Engineer: A tryptophan sits among the strands of this site. What protein does it belong to?

Analyst: The target, a cystatin domain-containing protein from Prunus. Every structure and outcome here is a computed prediction rather than an assay result.

Engineer: The target sequence is: MSSLKKCFPLTSLLILFVTAASATEPPVVHRPWVLLDPNDPNVINAAKFAVLEYNKNVTSSSNKLLFQKVNWCEYAYLAGDFYGLDIAAKNESLPSPPQNYIVGVWARFFRPMKLKGFRKATKGE

The starting binder is: MREEMLRKLEKLLAFAEEQLAQGNGDPGFATIIELTKELMKLVKSGNASDEQIDKALEALFQAAEPVIESYGERFRRERRRRRRRRRQ

Computed backbone of the complex, before any changes:
């Protein structure tokens, strides 16, 4: 454990999940949701899927969005992975800066990912 | 394939039972538990067709969907609080 402060997040996350499981006691106390690293590849994949799926449903190419980044990701397990996302995306047909969007993605096990909401963030979100 | 499905179903069952034990009163967890147990029996039998398993899996997802939507609402509320704190 010579790793300094920079290794704590990964170890802490692993300890939280593994410690509960290693006790081998059902019931195991699980939070219904946890924070994930916005730069985690799985989080990025979910966010990119959401923007692509949103873009399939716009009527004009001038309304399409370009994914910029994930600002925040919350995760819950239920019959797969559920990602609650705050993402930045830009309409490149407009001069405005990127806007934030509140997005849900459900990666059900054994099924393609499913978009569960995509809306512009309101003030205070 | 069937082994991986059983592992995922066992994990789901444990999670759902824990949610009920911890007082999460969403009635969907009881239905999820019942359907998960039924699907596990079907898979373990070794005699179920892929269509039977697929149908049972879809029923499970249908039961889980309202619970997922409830989680999404909680995520949005919790995110607003945490985002406000971070924007100091």
């Amino acid at each position: 454990m010579s790793s300094l402060k920079k290794c704590f997040p990964l170890t802490s996350l692993l300890i939280l999940f593994v410690t509960a499981a290693s006790a081998t006691e059902p019931p195991v106390v699980h939070r219904p949701w946890v924070l994930l690293d916005p730069n985690d590849p799985n989080v990025i994949n979910a966010a990119k899927f959401a923007v692509l799926e949103y873009n399939k449903n716009v009527t004009s190419s001038s309304n399409k969005l370009l994914f910029q980044k994930v600002n925040w990701c919350e995760y819950a397990y239920l019959a797969g992975d559920f990602y609650g996302l705050d993402i930045a995306a830009k309409n490149e047909s407009l001069p405005s800066p990127p806007q934030n969007y509140i997005v849900g993605v459900w990666a059900r096990f054994f099924r393609p990912m499913k978009l569960k909401g995509f809306r512009k963030a309101t003030k205070g979100e | 394939m069937r082994e991986e499905m059983l592992r995922k179903l066992e994990k789901l069952l444990a999670f759902a039972e824990e949610q009920l034990a911890q007082g999460n009163g969403d009635p969907g967890f009881a239905t999820i538990i019942e359907l998960t147990k039924e699907l596990m029996k079907l898979v373990k039998s070794g005699n179920a067709s892929d269509e039977q398993i697929d149908k049972a899996l879809e029923a499970l997802f249908q039961a889980a969907e309202p619970v997922i939507e409830s989680y999404g609402e909680r995520f949005r509320r919790e995110r607003r609080r945490r985002r406000r704190r971070r924007r100091q």

Take K8Y+F61E in the binder. K8 meets the target's Y77, F109 and F110, while F61 lies against that tryptophan, W106, and A79, R108, F109 and R111.

Analyst: The mutant ranks far worse. Y8 keeps a backbone hydrogen bond to Y77. E61 forms a salt bridge with R111 but leaves A79, R108 and F109. A carboxylate probably suits this largely nonpolar patch poorly, though K8Y may contribute.

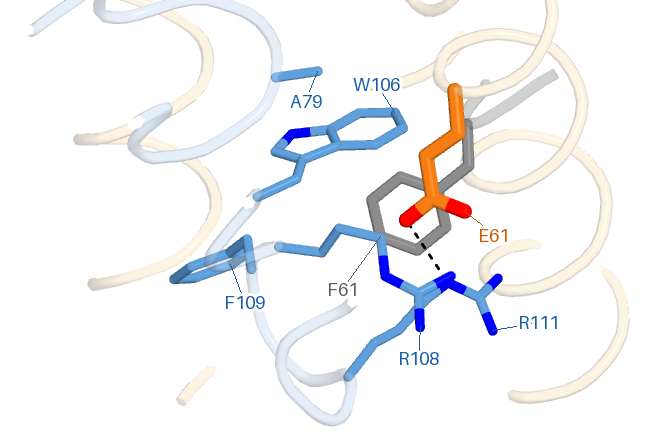
F61E beside target W106, R108, F109 and R111, with the old side chain gray, the new one orange and target residues blue. Each close-up shows one of several predicted models, with close polar atoms joined by dashes; some don't hold up in repeat predictions, and the text doesn't count them.

Engineer: What about R76M+R83L? R76 touches the target's I102, near positively charged R119, and R83 bonds with its D86 and E125.

Analyst: This is predicted to strengthen binding and becomes the parent. The pose shifts. M76 contacts I102, V103 and G117 and makes a backbone hydrogen bond to R119, while L83 has no lasting partner. Replacing repulsion with nonpolar contact is a plausible reason, though neither mutation is isolated.

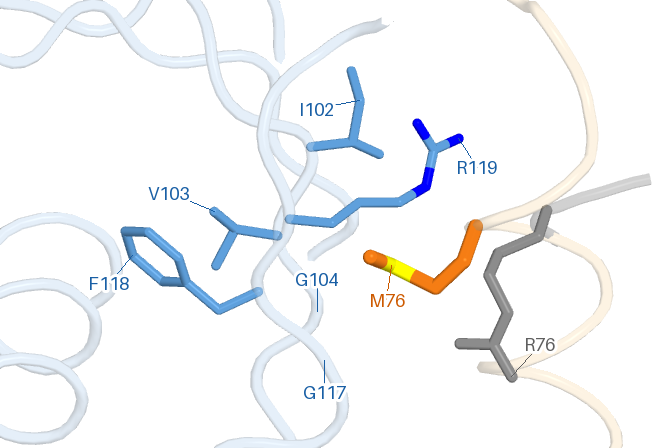
R76M near target I102, V103, G117 and R119, with the old binder overlaid on the new pose.

Engineer: And K8E+R87L? K8 now rests against the target's F109, and R87 has no regular contact.

Analyst: It ranks about level, so the parent stays. E8 still meets F109 and L87 remains free, suggesting that charge at position 8 matters little here.

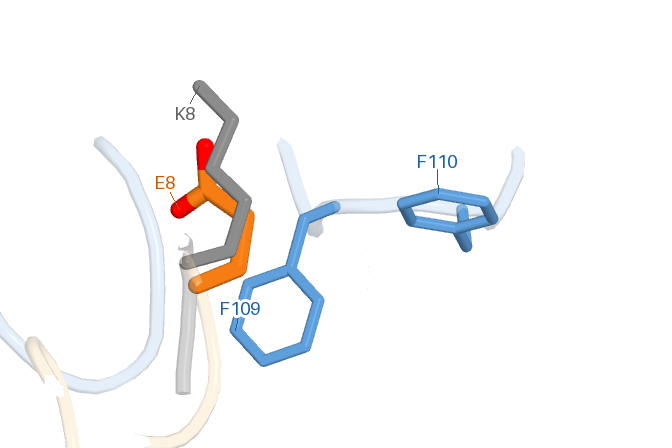
K8E beside target F109 and F110.

Engineer: How does F29I+Y71Q+R84H fare? F29 touches the target's V29, Y71 touches its V29, R31 and L78 and hydrogen-bonds to R31's backbone, and R84 is free.

Analyst: Predicted binding is essentially unchanged, and the mutant is set aside. Q71 keeps only L78, and neither I29 nor H84 engages the target. The lost contacts appear dispensable.

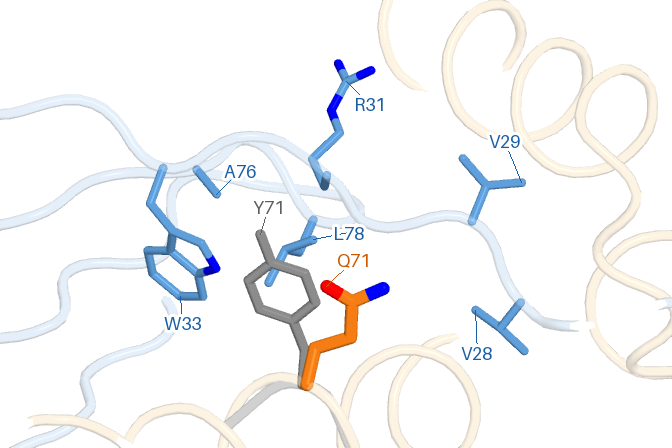
Y71Q with target V29, R31 and L78.

Engineer: Consider F15V+F61Y+I68Y. On the target, F15 meets R31, Y77 and L78; F61 meets W106, R108, F109 and R111; and I68 meets L78, F82 and W106.

Analyst: It ranks worse than the parent. V15 keeps the same partners, Y61 hydrogen-bonds to F109's backbone, and Y68 does so to the backbone of L78, A79 and G80. The contacts don't explain the decline, though burying hydroxyl groups may cost more than those bonds repay.

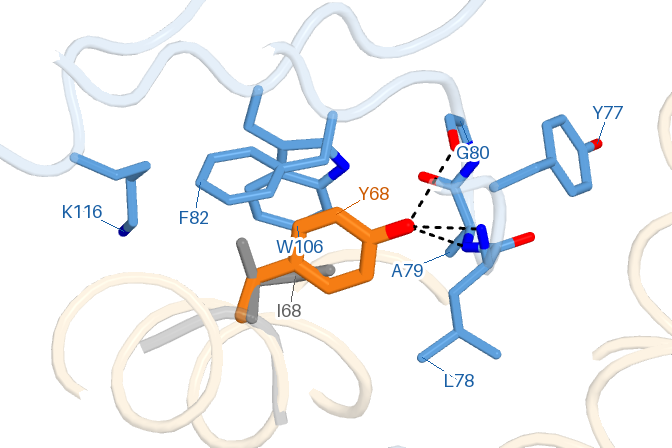
I68Y among target L78, A79, G80, F82 and W106.

Engineer: What of F61M+I68M, where both original side chains lean on the target's W106?

Analyst: The pair is predicted to weaken binding. M61 retains R108 and F109 but loses W106 and R111, while M68 keeps isoleucine's partners. Flexible methionines may fill this surface less snugly.

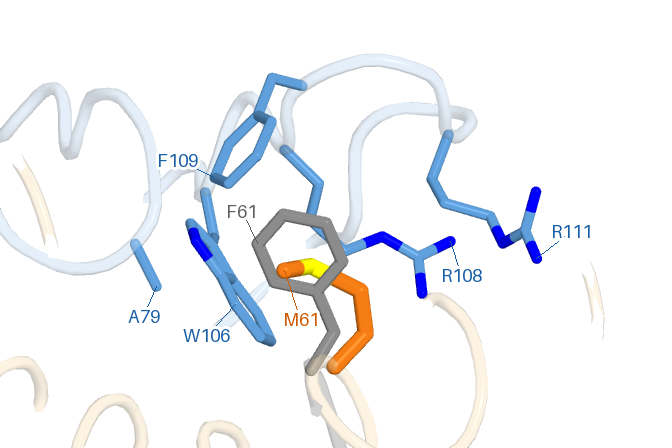
F61M near target W106, R108, F109 and R111, with the old binder overlaid on the new pose.

Engineer: How about F75L+R79E? F75 lies against the target's W33, E74 and G84, and R79 grazes its E125.

Analyst: The mutant ranks worse. In a shifted pose, L75 keeps only E74, and E79 just brushes R31. Leucine may cover too little surface, or glutamate may be unwelcome near the target's acidic residues.

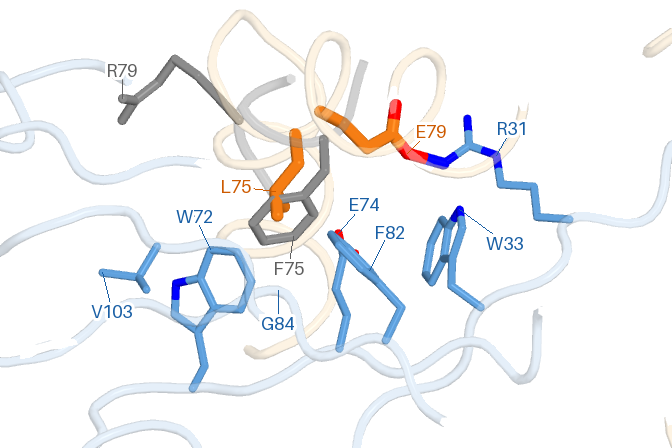
F75L+R79E with target R31, W33, E74 and G84.

Engineer: And I68R+R81K? I68 sits against the target's L78, F82 and W106, while R81 has no partner.

Analyst: It is predicted to bind more weakly. The pose moves, and R68 keeps W106 but abandons L78 and F82, ending up near the target's positive K116. K81 stays free, so the likely cause is charge at a nonpolar spot.

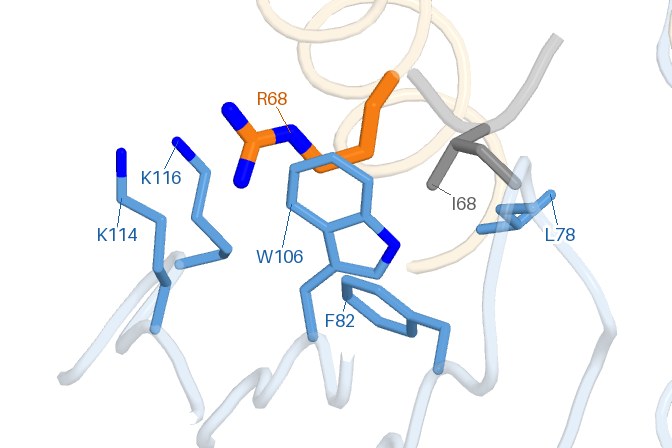
I68R with target L78, F82, W106 and K116.

Engineer: What happens with E4S+Y71F+R84E? E4 touches the target's F110, Y71 its V29, R31 and L78, and R84 nothing consistently.

Analyst: The ranking hardly moves, and the parent stands. S4 only skims F110, and E84 is free. F71 loses R31 but adds W33, A76 and F82, a broader nonpolar contact that brings no net gain in this combination.

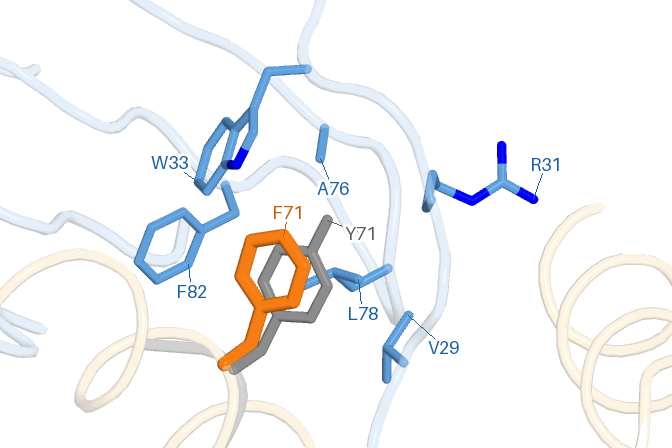
Y71F among target V29, W33, A76, L78 and F82.

Engineer: Take F61L+Y71L. F61 spans the target's W106, R108, F109 and R111, and Y71 bonds to its R31 backbone.

Analyst: This ranks worse. The pose shifts, with L61 holding only W106 and R111, and L71 meeting W33 and F82. Since position 71 tolerates glutamine, the smaller side chain at 61 is the likelier cause.

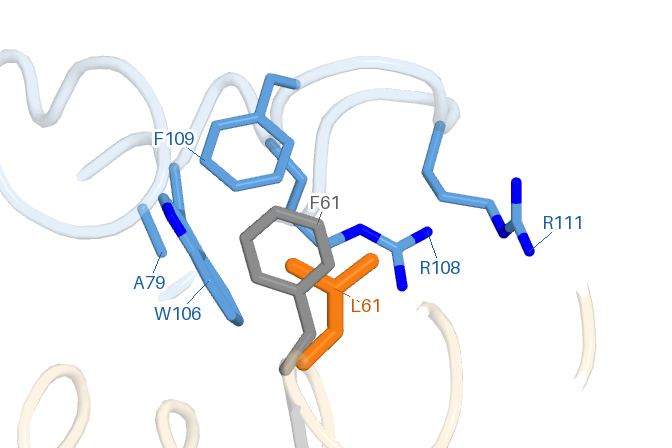
F61L near target W106, R108, F109 and R111, with the old binder overlaid on the new pose.

Engineer: And E18F+F61L+R79D? E18 forms a salt bridge with the target's R31, F61 covers its W106 patch, and R79 lightly touches its E125.

Analyst: Binding is predicted to weaken. L61 keeps only R111, and F18 and D79 find no stable partner. Both the lost bridge and the thinner coverage could matter.

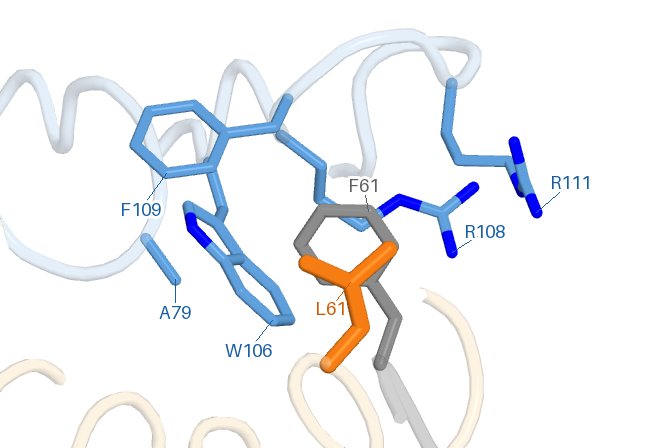
F61L beside target W106, F109 and R111.

Engineer: What about Y71F+G72A+R81G? Y71 meets the target's V29, R31 and L78, G72 scarcely reaches its F82, and R81 is free.

Analyst: The mutant ranks better and becomes the parent. F71 again spreads over W33, A76 and F82, A72 settles against F82, and G81 makes no contact. Y71F gives no gain in its earlier combination, so alanine may be helping, by filling a gap and steadying the helix. No mutant isolates it.

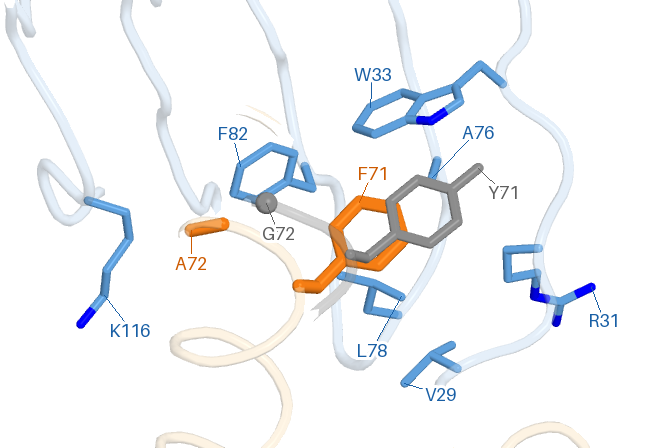
Y71F+G72A with target W33, A76, L78 and F82.

Engineer: How does Q22S+F61M do? Q22 grazes the target's H30, and F61 occupies the W106 patch.

Analyst: It is predicted to bind more weakly. S22 loses its faint contact, while M61 meets A79, W106, R108 and F109. With so little at stake at 22, the result probably reflects a preference for phenylalanine's flat, nonpolar ring at 61.

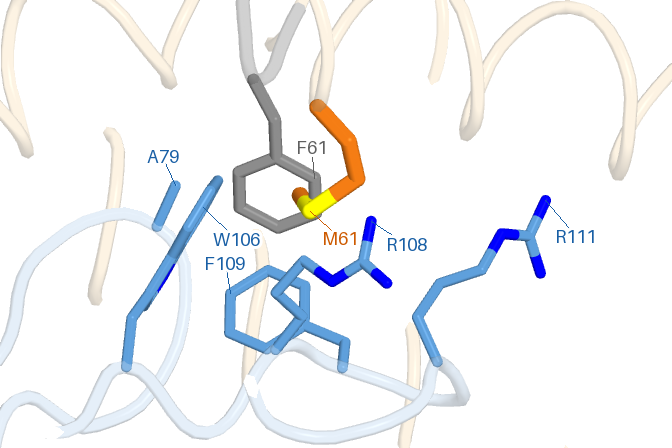
F61M among target A79, W106, R108 and F109.

Engineer: Consider I68L+R79Y. I68 contacts the target's L78, F82, W106 and K116. R79 now forms salt bridges with its E74 and D86 and touches I102 and E125.

Analyst: The mutant ranks worse. The pose shifts, and L68 meets only A79 and W106. Y79 lies against W33, E74, G84, L85 and I102 but cannot form salt bridges. Isoleucine's shape and arginine's charge may both count.

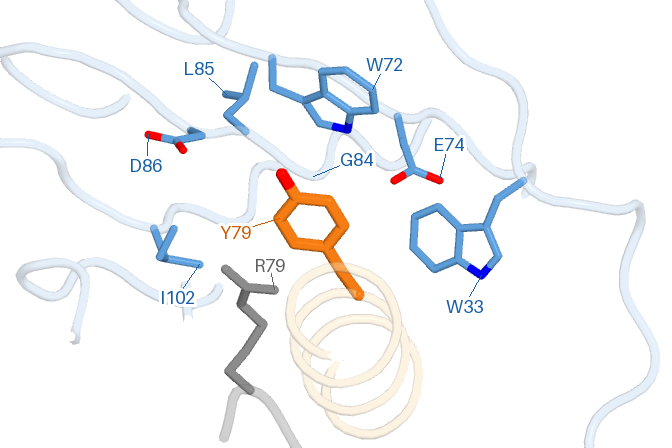
R79Y near target W33, E74, D86 and I102, with the old binder overlaid on the new pose.

Engineer: And A64S+M76L? A64 touches the target's W106, and M76 lies along its I102, V103, G117, F118 and R119.

Analyst: Predicted binding stays much the same, as does the parent. S64 still meets W106, and L76 keeps I102, G117 and the backbone bond to R119. Either nonpolar side chain seems to serve at 76.

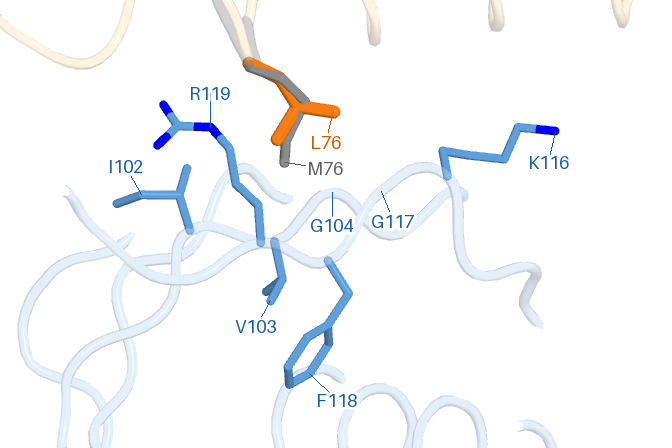
M76L with target I102, V103, G117 and R119.

Engineer: What of K11R+L12N? K11 rests on the target's Y77, while L12 has a backbone hydrogen bond to Y77 and touches A79 and F109.

Analyst: It is predicted to bind more tightly and becomes the parent. In a shifted pose, R11 keeps Y77 and hydrogen-bonds to the target's Y75, while N12 bonds to A79's backbone. The binder's K8 also regains its Y77 bond and F110 contact. These polar links may anchor the first helix, though the credit cannot be divided.

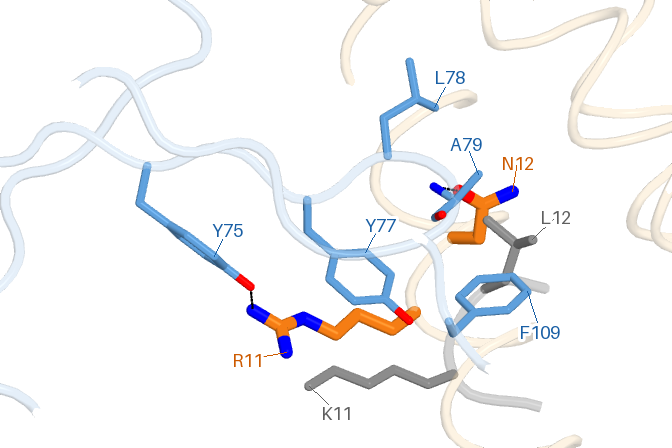
K11R+L12N with target Y75, Y77, A79 and F109.

Engineer: Which design is best overall?

Analyst: That one, which ranks far better than the start and has a confidently predicted interface. It carries K11R+L12N+Y71F+G72A+R76M+R81G+R83L: MREEMLRKLERNLAFAEEQLAQGNGDPGFATIIELTKELMKLVKSGNASDEQIDKALEALFQAAEPVIESFAERFMRERRGRLRRRRQ

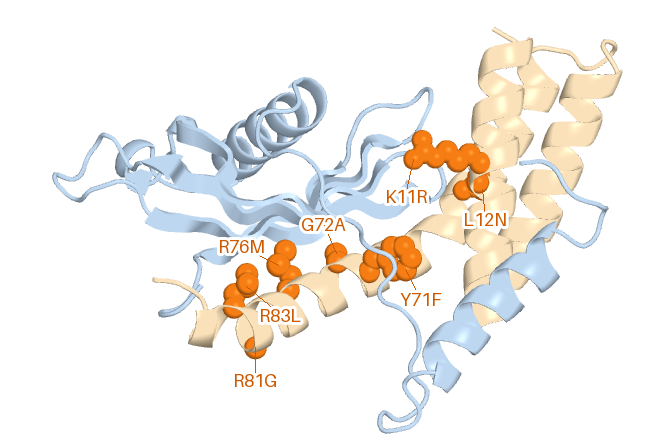
The final complex, with the target pale blue, the binder pale orange and side chains that differ from the start as orange spheres.

Engineer: So what does this target want from a binder?

Analyst: The predictions favor a nonpolar face on the third helix, with F61 against the target's W106 and F109, and I68 against its L78, F82 and W106. Every mutant altering either ranks worse, although each carries other mutations. Further along, they favor F71 and a small A72 by the target's F82, F75 by its W33, and methionine or leucine at 76 by its I102.

Around that face, they favor complementary polar groups: the binder's R79 near the target's D86, its E65 and E69 near K116, and its R11 and N12 bonding to Y75 and A79. They disfavor charge at 61 or 68, acids at 79 and probably arginine at 76, and they give no sign that extra hydrogen bonds can make up for a poorer nonpolar fit.